The starting design is a 63-residue helical minibinder that lays its second and third helices against a largely helical surface of the target, a putative bacterial tRNA (cytidine(34)-2'-O)-methyltransferase. All structures here are predicted, and effects on binding are judged by computation rather than measured.

Target sequence: MLHVALLEPQIAPNTGNIARLCAACGARLHLIGRLGFRLDERSLRRAGVDYWESVDLVRHADWGEFAQSIAPRRLLLFTAQGGTNYAEFAYRDEDCLVLGNESDGLPRGLLAEAGQIVLHIPMPTGKVRSLNLATAAGIAMYEALRQLRSVKTALS

Starting design: QEVITDPKMLELFEKAMEDPSPENMEEFFGYVDEQFREGEISDEELFEIFEFLFKSLIEKLSN

Computed backbone of the complex, before any changes:
């Protein structure tokens, strides 16, 4: 099972899109810290998020609570700059894909800690803004699932 | 209703479906994200395209 974690997500539709992807592949969604939107059924439906009840969801008050609860699983920190190419990384079952929020990404202090696994998704030439959060999540999740399932169905 | 009606988007989708290499996937996702950011597709259309692609690829992996 994959885990997807969002640190302080600010835009309800992005979180909703990621939640639908998690539901479709059986991944667990973790929401960490302060959200930029209300987490109640009516508010989410108004924002166009209609799959919330089918999502395997865990909320964490802060990074420390999340990090303790997810251990000893690997945390794969996604950033726009630096780290290993996401497609060159060897994924494992129970890996947790961690994405920052739409405004700030992941904190620099967190990315700089020793022993962190930091990944990036290469962007095509000519992009003027960073990759949309839901798009980044979808690309990363599919690559991880492709690798995990190709161990079982390779050469088919 | 077809989820993908843009001819270039359909071409990139079919290329990714035939060979879901990271390169082909990134080309498709990059184009879709660009269309969304430029206002050519709505939030709902973006969501439908992601869901359609993701489910199609997961089904293909289970082959």
């Amino acid at each position: 099972m994959l885990h997807v974690a969002l640190l302080e997500p600010q835009i309800a539709p992005n979180t909703g899109n990621i939640a639908r992807l998690c539901a479709a592949c059986g991944a667990r969604l973790h929401l960490i810290g302060r959200l930029g939107f209300r987490l109640d059924e009516r508010s989410l439906r108004r924002a166009g998020v209609d799959y919330w009840e089918s999502v395997d969801l865990v909320r964490h008050a802060d990074w420390g609570e999340f990090a303790q609860s997810i251990a000893p699983r690997r945390l794969l920190l996604f950033t726009a700059q630096g780290g290993t190419n996401y497609a060159e990384f060897a994924y494992r079952d129970e890996d947790c894909l961690v994405l920052g929020n739409e405004s700030d990404g992941l904190p620099r202090g967190l990315l700089a800690e020793a022993g962190q696994i930091v990944l990036h998704i290469p962007m095509p030439t000519g992009k003027v803004r960073s990759l949309n959060l839901a798009t980044a999540a979808g690309i990363a999740m599919y690559e991880a699932l492709r690798q995990l399932r190709s161990v079982k169905t390779a050469l088919s | 209703q077809e989820v993908i009606t843009d001819p270039k988007m359909l071409e990139l989708f079919e290329k990714a479906m035939e060979d879901p290499s990271p390169e082909n996937m990134e080309e498709f996702f990059g184009y879709v994200d660009e269309q969304f950011r430029e206002g050519e597709i709505s939030d709902e259309e973006l969501f439908e395209i992601f869901e359609f692609l993701f489910k199609s690829l997961i089904e293909k992996l289970s082959n």

The binder's Phe29, Phe54, Leu57, Ile58 and Leu61 cover a mostly nonpolar patch that includes the target's Leu21, Ile139, Tyr142 and Leu145. Around it, binder Glu26 hydrogen-bonds to target Tyr86, and binder Glu51 forms a salt bridge with target Arg20.

## Step 1: position 22

What happens on changing proline 22 to glutamate in helix 2?

The substitution is expected to reduce affinity. Pro22 rests against target Ala87, whereas the glutamate meets target Asn132 in a different binding pose. The rigid ring may help seat this end of the helix, so the starting design remains the running best.

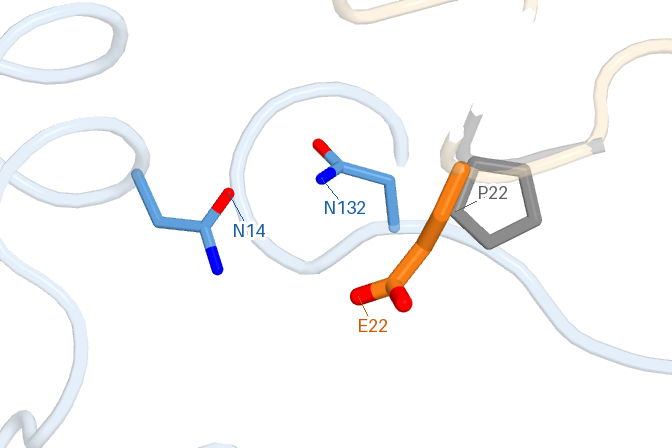
Proline 22 to glutamate near target Asn14 and Asn132, with the old binder laid onto the new pose and, as in all close-ups, the old side chain gray, the new orange and target residues blue. Only one of the repeated predictions is pictured each time, with dashes for its possible hydrogen bonds; some don't hold up in repeat predictions, and the text doesn't count them.

## Step 2: positions 33, 36 and 57

How does the binder fare with aspartate 33 to valine, phenylalanine 36 to tyrosine and leucine 57 to phenylalanine?

A large reduction in affinity is expected, and the set is dropped. In helix 2, Asp33 lies against target Leu131 and Phe36 grazes target Asn132; in helix 3, Leu57 contacts target Tyr142. The variant yields no reliable complex, leaving the cause unresolved.

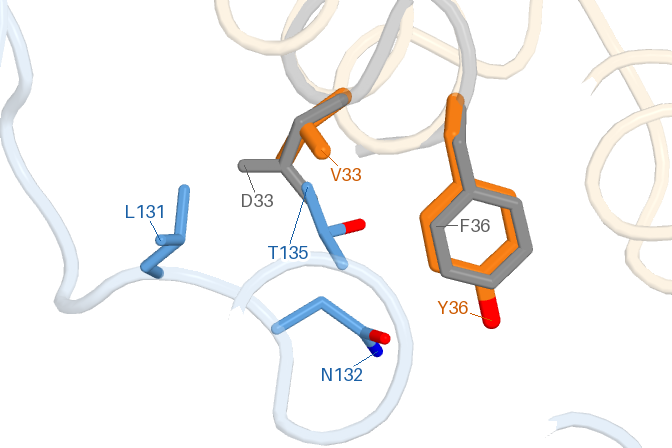
Aspartate 33 to valine and phenylalanine 36 to tyrosine, overlaid on the earlier pose near target Leu131, Asn132 and Thr135.

## Step 3: positions 29 and 61

What follows from phenylalanine 29 to threonine with leucine 61 to tyrosine?

This pair is expected to reduce affinity sharply and is not kept. Phe29 covers target Thr135 and Ile139, while Leu61 sits among target Tyr142, Leu145, Arg146 and Arg149. No dependable pose emerges. Threonine may leave a gap, or tyrosine may crowd its neighbors.

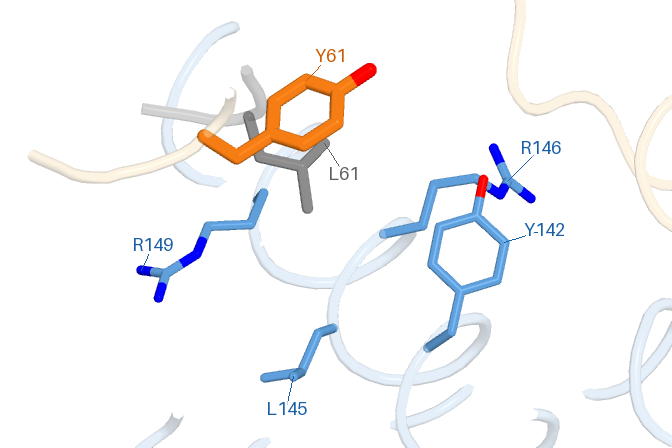
Leucine 61 to tyrosine beside target Tyr142, Leu145, Arg146 and Arg149.

## Step 4: position 58

What does isoleucine 58 to arginine do in helix 3?

It is expected to enhance affinity greatly, and becomes the running best. Isoleucine leans on target Leu145; arginine instead hydrogen-bonds to the backbone of target Ala24. Its long side chain plausibly reaches a polar partner that isoleucine cannot use. Contacts also change elsewhere, with binder Phe29 gaining target Tyr142 and binder Glu26 losing its bond to target Tyr86, so the benefit may extend beyond the new bond.

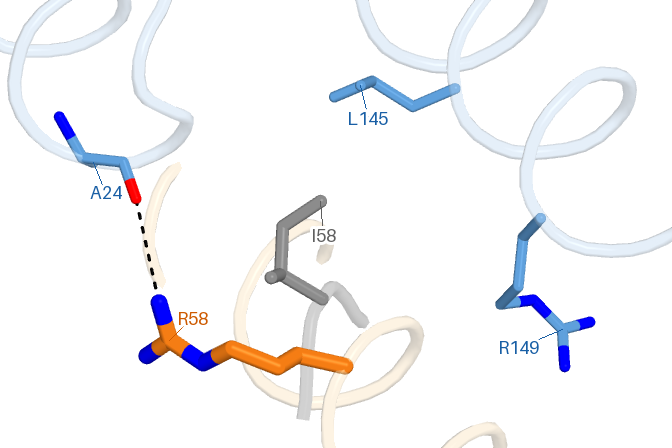
Isoleucine 58 to arginine with target Ala24, Leu145 and Arg149.

## Step 5: positions 29 and 54

What is the effect of phenylalanine 29 to valine plus phenylalanine 54 to histidine?

Expected affinity falls steeply, so the running best stands. Both original rings contact target Tyr142, and Phe54 also reaches target Leu21, Cys25, Met141 and Leu145. The variant cannot be placed with confidence. Smaller valine and more polar histidine probably cover this patch poorly, though their effects cannot be separated.

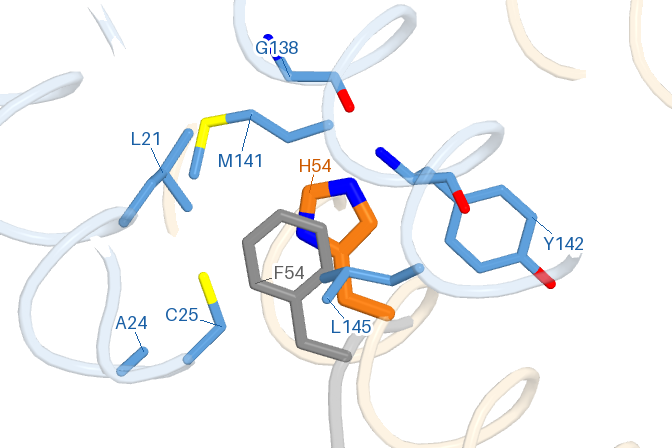
Phenylalanine 54 to histidine, overlaid on the earlier pose among target residues including Leu21, Met141, Tyr142 and Leu145.

## Step 6: positions 25, 37 and 47

How do methionine 25 to glycine, arginine 37 to phenylalanine and phenylalanine 47 to leucine work together?

They are expected to enhance affinity and are carried forward. In helix 2, Gly25 gives up most of methionine's contact with target Tyr142, and Phe37 lies against target Arg129, removing a like-charge pairing along with a hydrogen bond to target Ser130. In helix 3, Leu47 keeps target Arg20 and Leu21 and adds Asn17.

The pose shifts, and the backbone of binder Ala16 now hydrogen-bonds to target Tyr142. Extra room and less repulsion may both help, but no substitution is isolated.

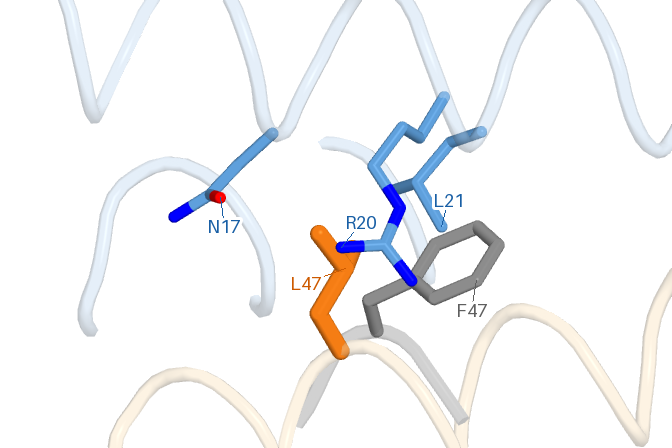
Phenylalanine 47 to leucine beside target Asn17, Arg20 and Leu21.

## Step 7: positions 16, 20 and 36

What comes of alanine 16 to aspartate, proline 20 to histidine and phenylalanine 36 to methionine?

The combination is expected to reduce affinity substantially and is discarded. In helix 1, Asp16 loses alanine's backbone bond and close fit to target Tyr142. His20, in the following loop, gains a hydrogen bond to target Arg146, while Met36 has no lasting target contact. The pose moves, and the new bond apparently cannot offset the losses.

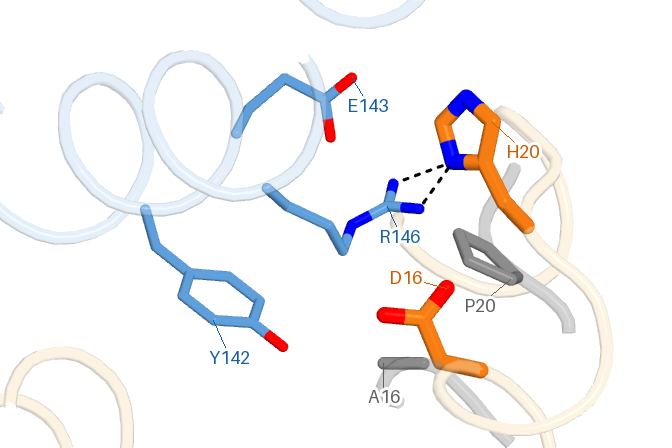
Proline 20 to histidine and alanine 16 to aspartate near target Tyr142, Glu143 and Arg146, with the old binder laid onto the new pose.

## Step 8: positions 16, 51 and 57

What about alanine 16 to glycine, glutamate 51 to glutamine and leucine 57 to isoleucine?

Affinity is expected to drop markedly, and none is retained. Ala16 and Leu57 both touch target Tyr142, and Glu51 pairs with target Arg20. The prediction finds no trustworthy pose. Glutamine lacks the charge for a salt bridge, glycine can loosen a helix and isoleucine branches differently from leucine; any could contribute.

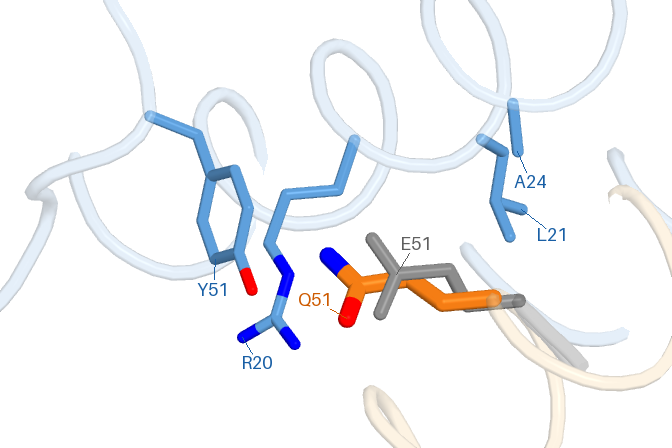
Glutamate 51 to glutamine, overlaid on the earlier pose near target Arg20, Leu21, Ala24 and Tyr51.

## Step 9: positions 26, 36 and 47

Where do glutamate 26 to methionine, phenylalanine 36 to asparagine and leucine 47 to glutamate lead?

Expected affinity hardly changes, and the running best stays. Met26 replaces a hydrogen bond to target Tyr86 with nonpolar contact spanning Tyr86 and Ile139. Asn36 loses a marginal contact, while Glu47 gives up target Leu21 but forms a salt bridge with target Arg20. Gains and losses may cancel.

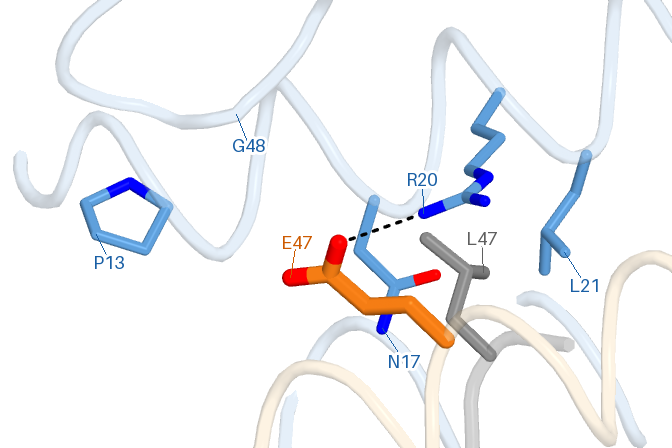
Leucine 47 to glutamate among target Pro13, Asn17, Arg20, Leu21 and Gly48.

## Step 10: position 26

What does glutamate 26 to alanine do alone?

It is expected to reduce affinity considerably and is left behind. Glutamate touches and hydrogen-bonds to target Tyr86, whereas alanine holds no stable contact. Binder Asp33, Glu34 and Phe37 also lose their interactions with target Arg129. In this design, a longer side chain may help steady helix 2.

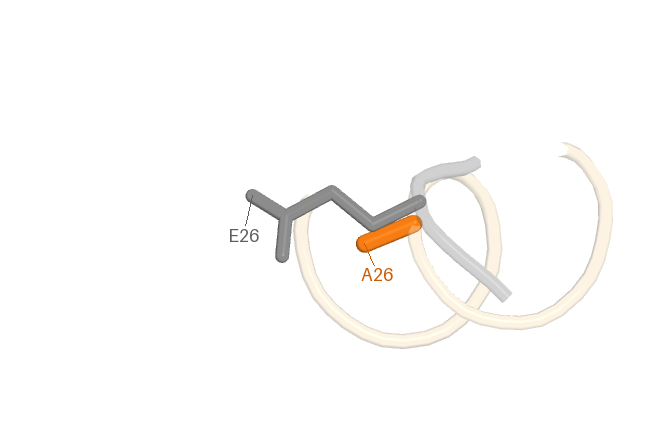
Glutamate 26 to alanine, with the old binder laid onto the new pose and no target residue near enough to draw.

## Step 11: positions 37 and 47

What results from phenylalanine 37 to lysine with leucine 47 to glycine?

The pair is expected to enhance affinity and gives a new running best. Lys37 trades contact with target Arg129 for a hydrogen bond to the backbone of target Ser130. Gly47 only brushes the residues leucine covered, but binder Asp43 now meets target Pro13 and bonds through its backbone to target Asn17. Removing bulk may let helix 3 settle closer, although either substitution could supply the gain.

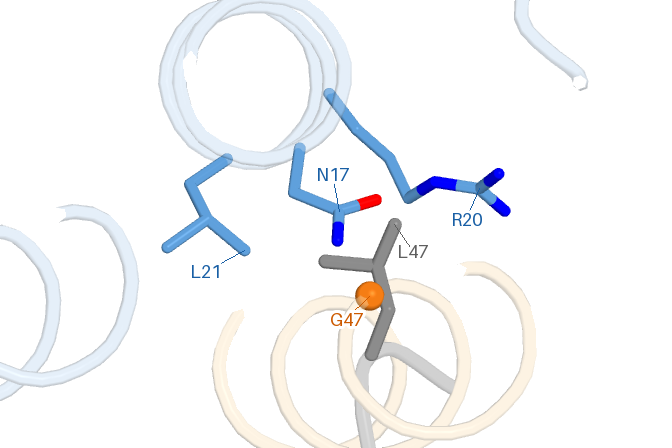
Leucine 47 to glycine opposite target Asn17, Arg20 and Leu21.

## Step 12: positions 44, 53 and 54

How does helix 3 respond to glutamate 44 to isoleucine, leucine 53 to isoleucine and phenylalanine 54 to tryptophan?

A severe loss of affinity is expected, so these are set aside. Ile44 loses a faint contact with target Arg20, and Ile53 lets go of target Tyr142. Trp54 touches target Leu21 and Ala24 but abandons Gly138, Met141, Tyr142 and Leu145. Its larger ring may not fit phenylalanine's pocket, though it is not tested alone.

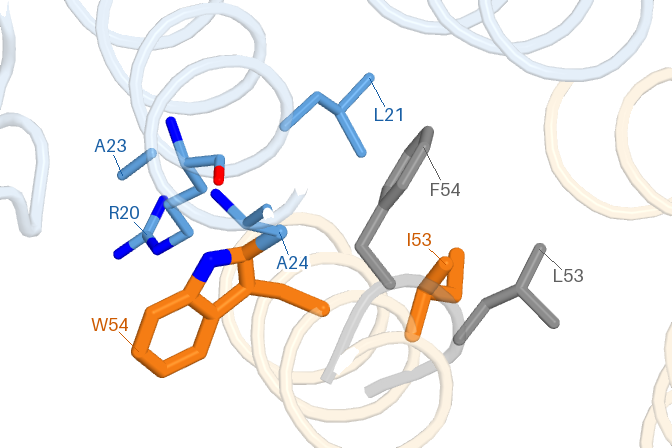
Phenylalanine 54 to tryptophan and leucine 53 to isoleucine near target Arg20, Leu21, Ala23 and Ala24, with the old binder laid onto the new pose.

## Step 13: positions 20 and 26

What happens when proline 20 to leucine accompanies glutamate 26 to alanine?

The pair is expected to leave affinity about the same and is not adopted. Leu20 keeps target Arg146 and adds Tyr142, while Ala26 scarcely reaches target Tyr86. The same alanine is costly in step 10, so either leucine compensates or the substitutions from step 11 make position 26 less important.

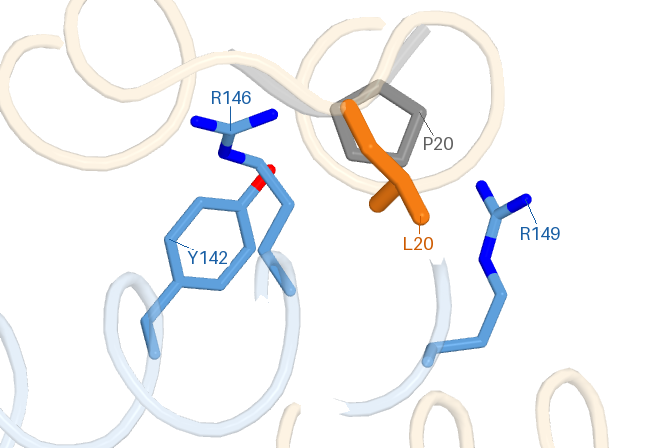
Proline 20 to leucine beside target Tyr142, Arg146 and Arg149.

## Step 14: positions 51 and 61

What do glutamate 51 to aspartate and leucine 61 to aspartate bring?

No real change in affinity is expected, and the running best holds. Asp51 preserves the salt bridge with target Arg20 despite its shorter reach. Asp61 keeps leucine's contact with target Arg149 and adds a salt bridge, whose benefit may be offset by the cost of shedding water.

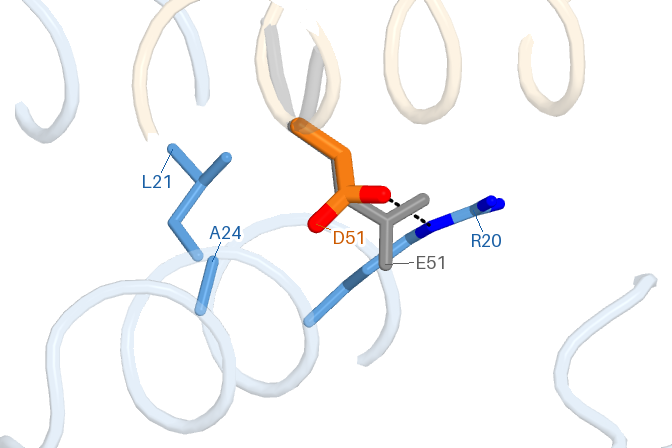
Glutamate 51 to aspartate with target Arg20, Leu21 and Ala24.

## Step 15: position 33

What is the result of aspartate 33 to phenylalanine?

This substitution is expected to reduce affinity drastically and is rejected. In the running best, Asp33 nestles against target Leu131 and hydrogen-bonds to target Thr135 and the backbone of Asn132. With phenylalanine, no credible pose is found. The site appears to need a compact hydrogen-bond acceptor, which a bulky nonpolar ring cannot provide.

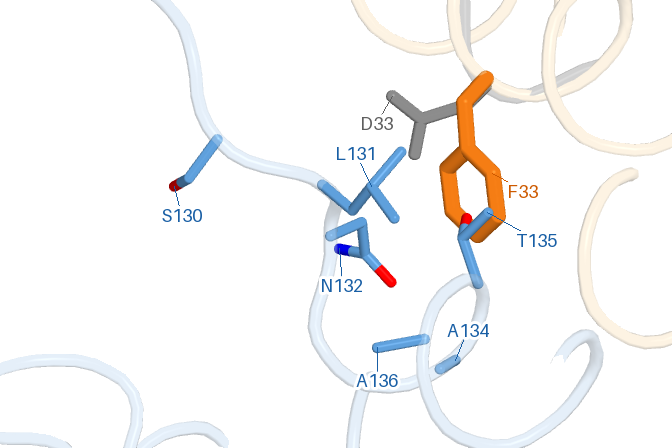
Aspartate 33 to phenylalanine, overlaid on the earlier pose near target Leu131, Asn132 and Thr135.

## Step 16: positions 33 and 54

How does aspartate 33 to glycine fare with phenylalanine 54 to glutamine?

Expected affinity is far lower, and neither is kept. The binder's placement becomes uncertain. Glycine removes the side chain that bonds to target Asn132 and Thr135, while glutamine puts a polar group where Phe54 meets target Leu21 and Met141. Either could be enough.

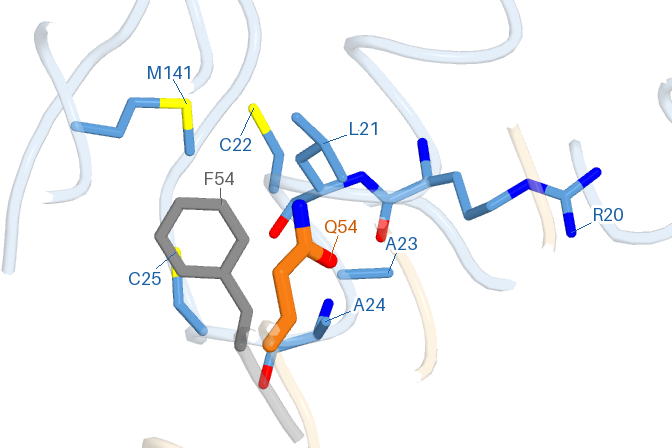
Phenylalanine 54 to glutamine, overlaid on the earlier pose near target residues including Leu21, Ala24, Cys25 and Met141.

## Step 17: positions 33, 44 and 50

What follows from aspartate 33 to glutamine, glutamate 44 to aspartate and phenylalanine 50 to tyrosine?

Together they are expected to reduce affinity heavily, leaving the running best unchanged. No convincing complex forms in the model. Glutamine, longer and uncharged, may miss aspartate's hydrogen bonds, and tyrosine adds a hydroxyl where Phe50 meets target Leu21 and Thr135. Glu44 only skims target Arg20, making it a less likely cause.

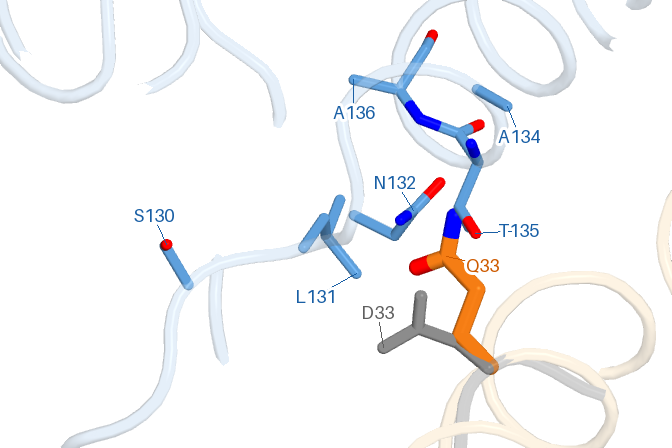
Aspartate 33 to glutamine, overlaid on the earlier pose near target Ser130, Leu131, Asn132 and Thr135.

## Step 18: positions 26 and 58

What is the effect of glutamate 26 to isoleucine with arginine 58 to histidine?

Affinity is expected to stay much the same, and the pair is not taken up. Ile26 swaps its predecessor's hydrogen bond for nonpolar contact with target Tyr86, Pro124 and Ile139. His58 loses the bond to target Ala24 and just grazes target Arg149. Isoleucine may compensate, or that bond may matter less than step 4 suggests.

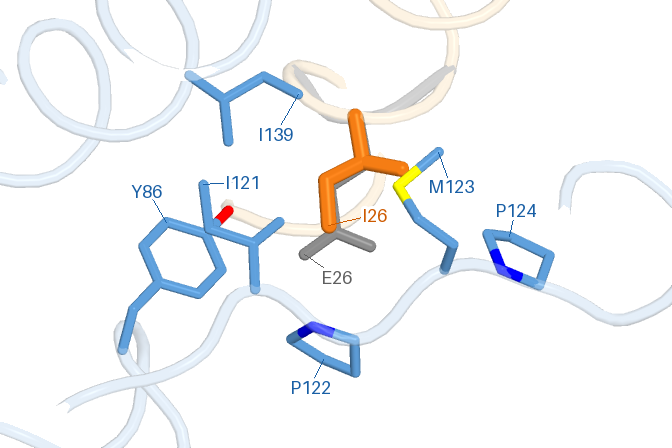
Glutamate 26 to isoleucine among target residues including Tyr86, Pro124 and Ile139.

## The best design overall

The design from step 11 finishes best, with a confidently predicted interface and much higher expected affinity than the start. Its net substitutions are methionine 25 to glycine, arginine 37 to lysine, phenylalanine 47 to glycine and isoleucine 58 to arginine.

Final design: QEVITDPKMLELFEKAMEDPSPENGEEFFGYVDEQFKEGEISDEELGEIFEFLFKSLREKLSN

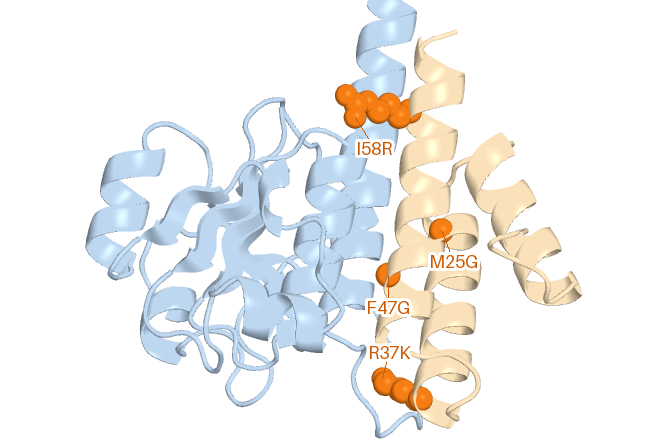
The whole final complex, with the target pale blue, the binder pale orange and side chains that differ from the start as orange spheres.

## What this target wants

The predictions favor a nonpolar center, with binder Phe29, Phe50, Leu53, Phe54 and Leu57 covering the surface around target Leu21, Ile139 and Tyr142. Every variant altering these residues fares much worse, though always with other substitutions present.

Around that center, they favor aspartate at binder position 33 for target Asn132 and Thr135, and an acidic residue at 51 for target Arg20. Arginine at 58 outperforms isoleucine and, like lysine at 37, bonds to the target's backbone. Alanine at 16 fits beside target Tyr142, and glycines at 25 and 47 appear in improving combinations, perhaps by allowing a closer approach.

Binder position 26 accepts glutamate or, in the combinations tried, a sizable nonpolar residue, while alanine there is risky. The predictions argue against replacing Asp33 or Pro22, shrinking Phe29, or making Phe54 larger or more polar. They also suggest that an added salt bridge or hydrogen bond is no reason by itself to expect tighter binding.